Mutating a minibinder against a Nocardioides DUF402 protein

The target was a DUF402 domain-containing protein from an unclassified Nocardioides, possibly one domain of it.

Target sequence: MGWVTEDGLHEGYLVPQFVDGQRAVGTTGGGIPDDQVASGPEVQAADGTWSYPTRPAGEVTGWVICCDCRVQDSFRYTTWVGPVFTRVPSKALEDPKALRVYATDEDVVFVSDREDVHEVAHDLWRSEHAFGADALGEVEAAAQAAAAAKERLDAAVSIARASGETWEAIGRAAGMARQSAQGRWGTSPDAGSAGDR

Starting binder sequence: MRLRIRSVSHRPVERRGKEKLRLVLKFYDEDEEENYILSVDVKDYELAEEIFRLVEANRGDPERIARETAAIARRQ

All structures and binding effects described here were computed, not measured.

The first mutant combined V24I, S39P and R59P in the binder. Strand residues V24 and S39 had grazed target E11, while loop residue R59 formed a salt bridge with target E42 and rested against W50. Predicted binding was sharply reduced, and the complex could not be modelled reliably. Proline cannot make that salt bridge and often disrupts strands, but the three effects could not be separated.

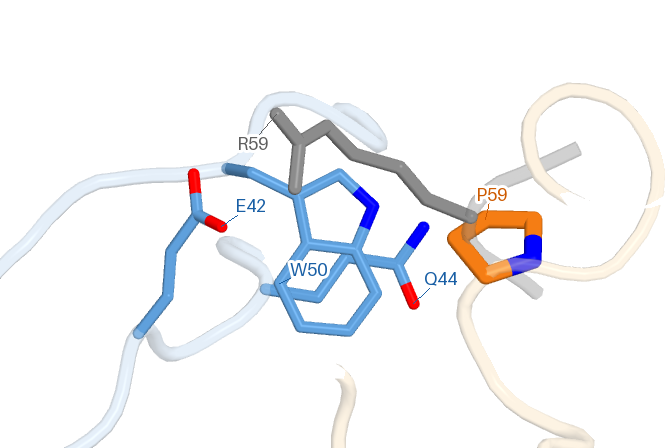
R59P near target E42, Q44 and W50, with the old side chain gray, the new one orange and target residues blue. These views use one predicted model apiece and draw its polar contacts as dashes; a bond that most other predictions lack is treated as absent in the text.

R16K changed a loop arginine that lay against target E6 and formed a salt bridge with it. Predicted affinity increased greatly, making this the current lead. Lysine kept both interactions, while the binder's first strand gained backbone hydrogen bonds to target T27 and E42 and a contact with Y52. The local chemistry did not explain so large a gain.

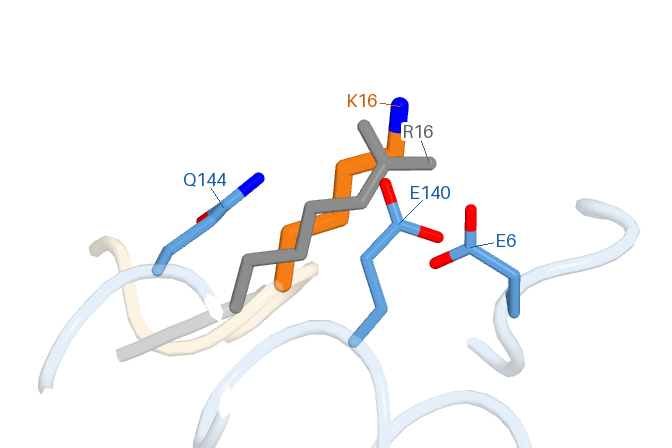
R16K with target E6, E140 and Q144.

R11Q, E14D and I37E altered three strand positions. R11 had paired with target E11 and touched Y13, E14 had made backbone bonds to target G2 and V4, and I37 had nestled against target D68, R70 and Y77. The modelled interaction got much weaker. The binder shifted, Q11 only brushed target M1, and D14 lost steady contact. E37 kept its backbone bond to target F75 but brought negative charge near target E11, so repulsion may have added to the loss.

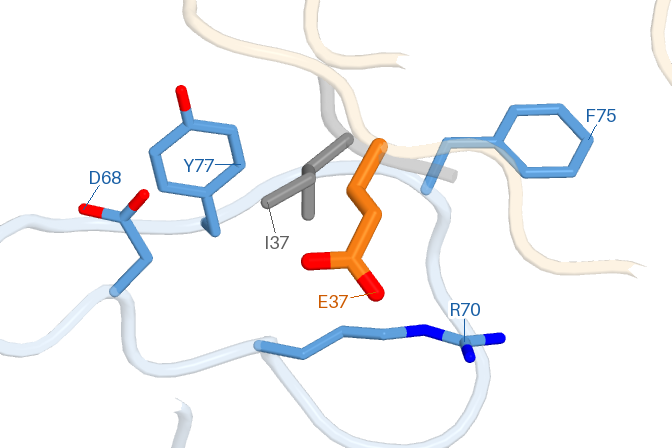
I37E with target D68, R70, F75 and Y77.

V8T and V24K replaced two strand valines, the first hydrogen-bonded through its backbone to target Y52, the second just reaching target E11. Predicted binding was essentially unchanged. T8 kept its bond and K24 formed salt bridges with target E11 and D68. Losses elsewhere, including the salt bridge from binder K16 to target E6, may have offset them.

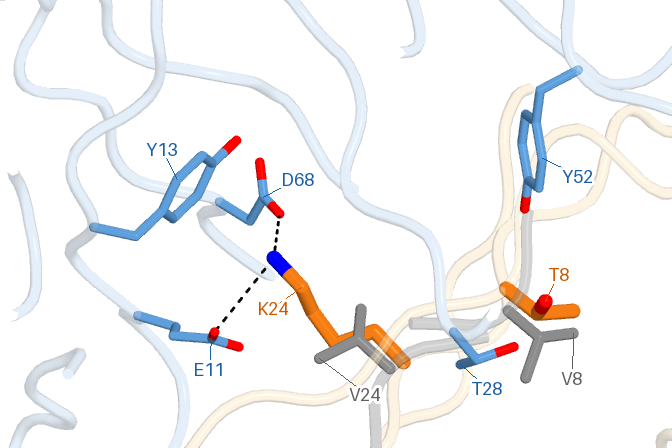
V8T and V24K with target E11, Y13, T28, Y52 and D68.

S7T and H10N came next, on the first strand. S7 had touched target Y52, and H10 had lain against target T27, sharing a backbone bond. Predicted affinity held steady. T7 retained its contact while N10 let go, suggesting that the link to target T27 was dispensable.

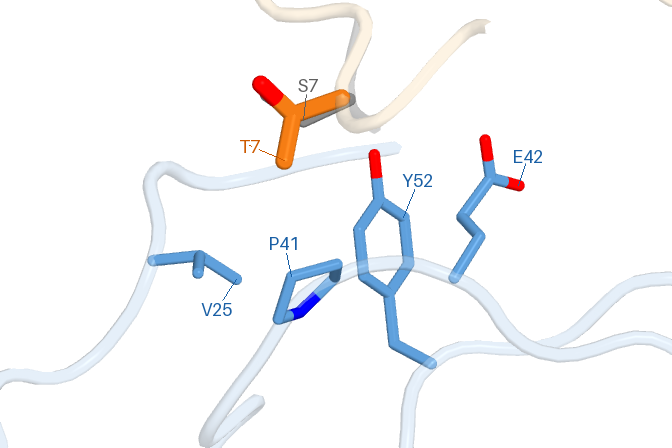
S7T with target V25, P41, E42 and Y52.

R6L was paired with A66F. Strand residue R6 had met target P41 and made a backbone bond to E42, whereas A66, in the second helix, had no stable contact. The result was a predicted gain, and this mutant became the current lead. L6 only skimmed target P41 and Y77, but F66 reached target F75, and binder N35 gained a backbone bond to target Y77. Pairing two aromatic rings plausibly helped, though either mutation could have contributed.

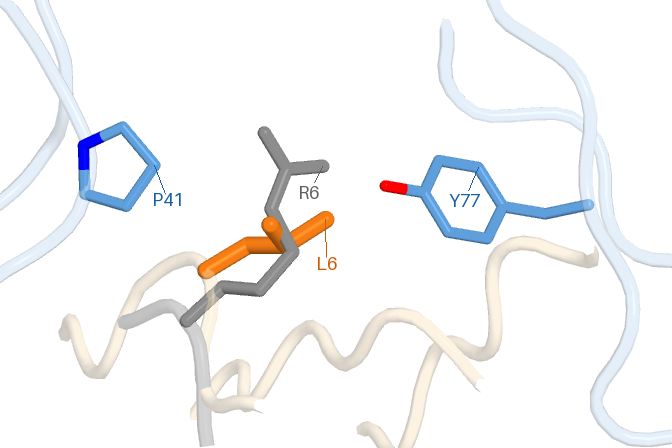
R6L with target P41 and Y77.

L6P replaced the leucine lying at the edge of target P41 and Y77. The modelled interaction was about as strong as before. Proline still grazed target P41, and nearby contacts rearranged, which suggested that this position demanded little of its side chain.

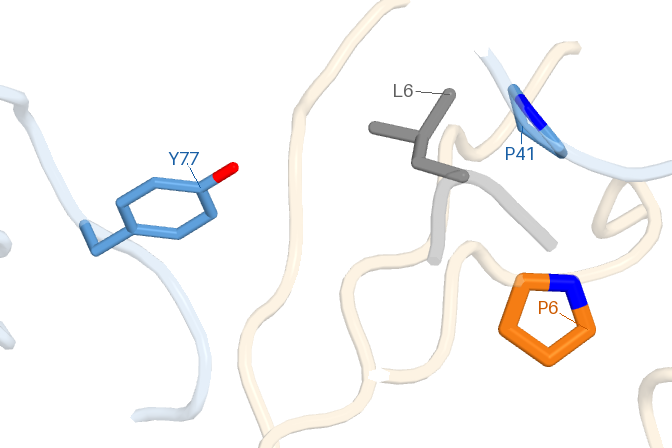
L6P with target P41 and Y77.

E19D and R59E were tested together. E19, on the second strand, had touched target M1, and R59 still engaged target E42 and W50. There was a large predicted loss. D19 fell out of contact, and binder E14 lost its backbone bonds to target G2 and V4. E59 stayed against target W50 but faced E42 with a like charge. That reversal was a likely contributor, although it was not tested alone.

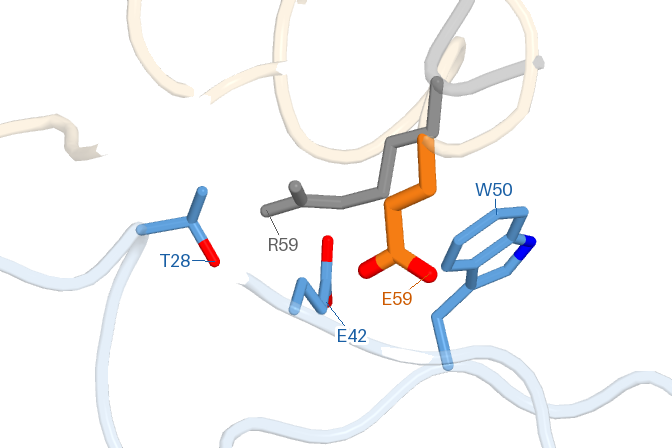
R59E with target T28, E42 and W50.

F66A removed the helix ring that rested on target F75. Predicted affinity decreased. Alanine made no lasting contact, and this single reversion isolated the value of F66, probably its burial of nonpolar surface against target F75.

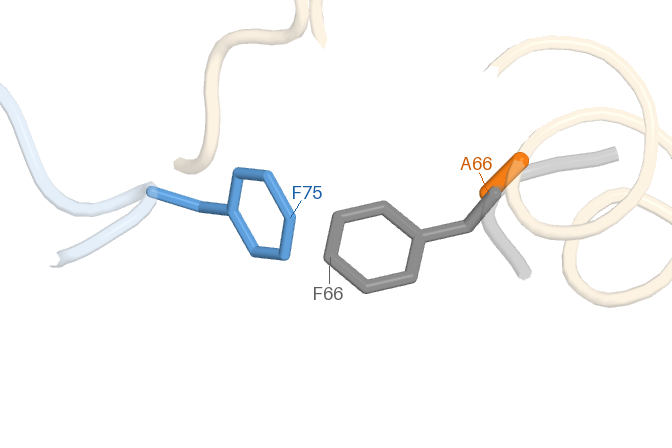
F66A with target F75.

R11T and S39N changed the arginine that engaged target E11 and Y13 and a serine lightly touching target E11. The modelled interaction weakened greatly. T11 only brushed target M1, G2 and E11, N39 grazed target E11 and R70, and binder E14 again lost its backbone bonds. Threonine may have been too short to replace arginine, though S39N could share the blame.

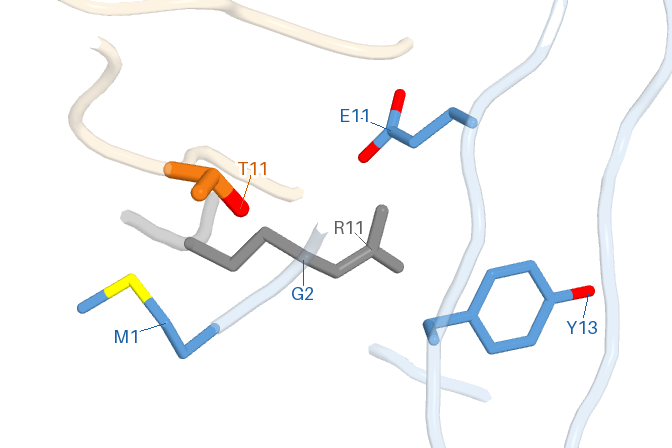
R11T with target M1, G2, E11 and Y13.

The next mutant carried P12Y, Y36L and A70I. P12 had touched target M1 and made a backbone bond to G2, Y36 on the third strand had lain against target F75 and R76, and helix residue A70 had scarcely reached target F75. Predicted binding was improved, and the current lead took on all three. Y12 kept the backbone bond, L36 kept both contacts, and I70 settled against target F75. Fuller hydrophobic cover of that ring was a plausible cause, as was removing a strand proline, but neither was isolated.

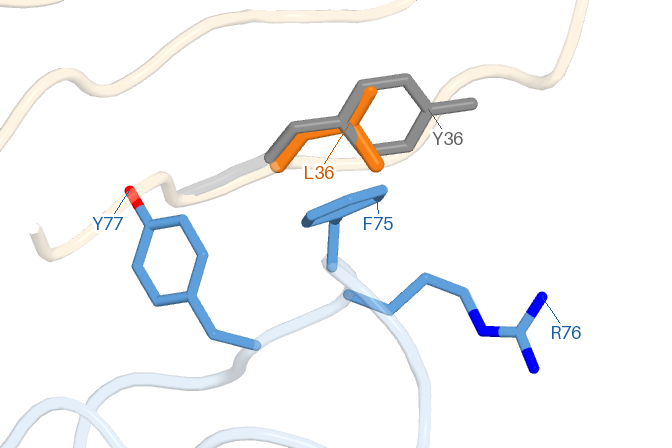
Y36L with target F75, R76 and Y77.

R11M and R22K replaced two strand arginines that both formed salt bridges with target E11, with R11 also touching Y13. Predicted affinity stayed about level. M11 lay against target G2 and E11, K22 kept its bridge and touched target V4, and binder R15 gained a bridge to target E6. Binder E14 lost its backbone bonds here too, so their loss was not always costly. Length may have mattered more than charge at position 11.

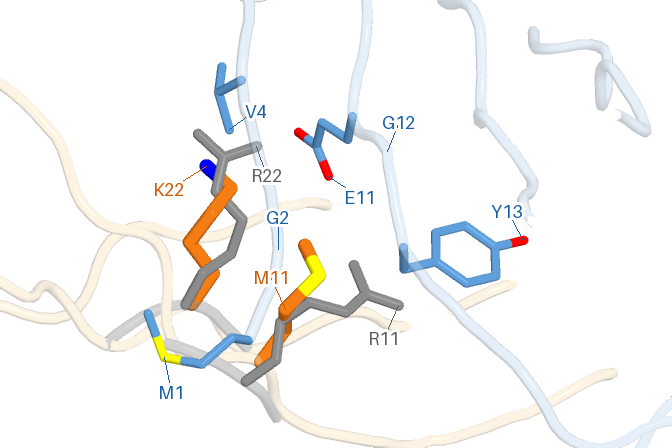
R11M and R22K with target M1, G2, V4, E11, G12 and Y13.

E33K, S39P and E49N followed. Only S39 had a steady contact, a hydrogen bond to target E11 in the current lead. There was no clear predicted gain or loss. P39 gave up that bond and grazed target R70, while K33 and N49 stayed off the interface. Proline was thus tolerated here, making S39P a less likely cause of the first mutant's loss.

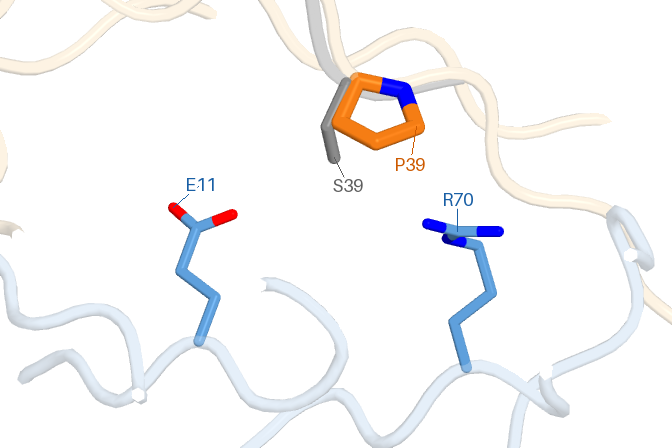
S39P with target E11 and R70.

E14I changed a residue whose backbone bonded to target G2 and V4. Predicted binding was about the same. Isoleucine preserved both bonds and added a contact with target M1, consistent with a position that did not need its charge.

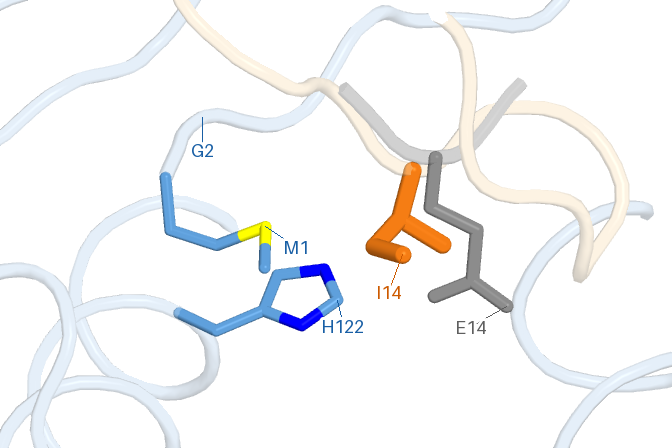
E14I with target M1, G2 and H122.

I65V shortened a residue in the second helix with no stable target contact. The modelled interaction hardly moved. Valine also stayed clear of the target, so the missing methyl group probably mattered little.

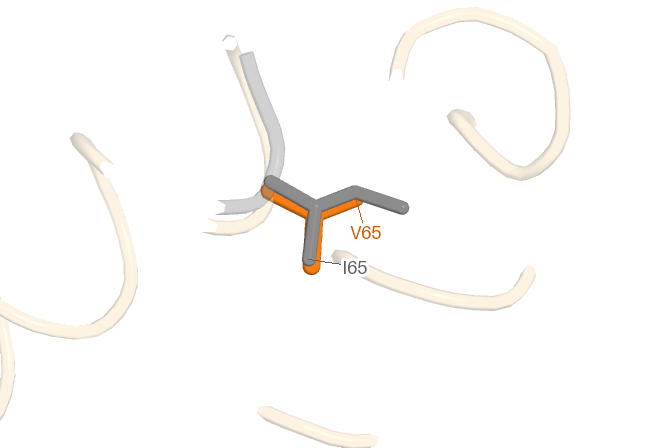
I65V, with no target residue close enough to be drawn.

I5L and V24I altered strand residues that lightly touched target P41 and E11, respectively. Predicted affinity was little changed. Both replacements kept those marginal contacts, as might be expected of similar hydrophobic side chains.

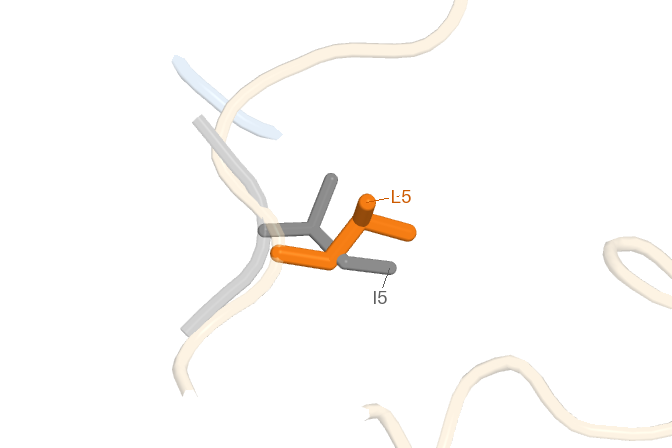
I5L, with no target residue close enough to be drawn.

S9I was then combined with V24I. S9, on the first strand, had rested against target G26, and V24 had grazed target E11. Predicted binding remained comparable. I9 extended to target T27, but binder V8 lost a backbone bond to target T28, perhaps a trade-off. I24 was again marginal, leaving R59P the likeliest, though unproven, cause of the first mutant's loss.

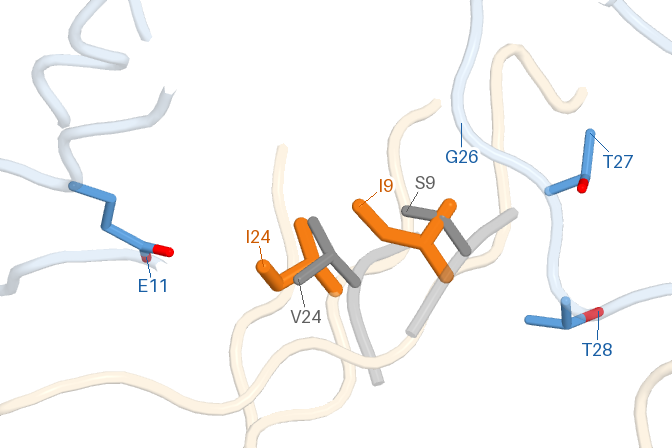
S9I and V24I with target E11, G26, T27 and T28.

R15K and L38F changed strand residues that contacted target V4 and F75, respectively. The modelled interaction was neither clearly stronger nor weaker. K15 lost steady contact, while F38 stayed against target F75. Leucine may already have covered that side of the ring adequately.

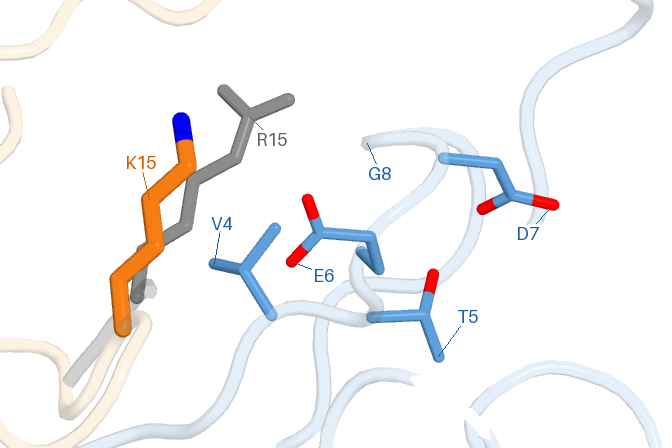
R15K with target V4, T5, E6, D7 and G8.

The best design overall carried R6L, P12Y, R16K, Y36L, A66F and A70I. Its predicted binding was far stronger than that of the starting binder, and its interface was modelled with confidence.

Final binder sequence: MRLRILSVSHRYVERKGKEKLRLVLKFYDEDEEENLILSVDVKDYELAEEIFRLVEANRGDPERIFRETIAIARRQ

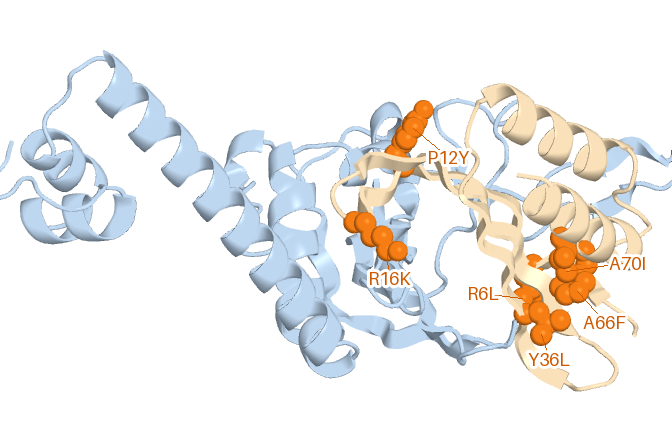
The final complex, with the target pale blue, the binder pale orange and side chains that differ from the start as orange spheres.

The predictions favored a binder that pairs backbone with the target in two places, positions 12 and 14 with target G2 and V4, and positions 35 and 37 with target Y77 and F75. They also favored hydrophobic side chains around target F75, supplied by binder L36, L38, F66 and I70, with the firmest evidence for F66.

Elsewhere, the modelled interface paired positive side chains with the target's acids: binder R59 with target E42, R11 and R22 with E11, and K26, never mutated, with D68. Lysine was strongly preferred to arginine at binder position 16, beside target E6, for reasons that remained unclear. Position 11 seemed to need a long side chain such as arginine or methionine, and position 37 a nonpolar one such as isoleucine.

The predictions argued against alanine at binder position 66. Proline or glutamate at 59, glutamate at 37, and glutamine or threonine at 11 also looked best avoided, although each was tested only alongside other mutations. Extra contacts at positions 9, 14 and 24 brought no net predicted gain.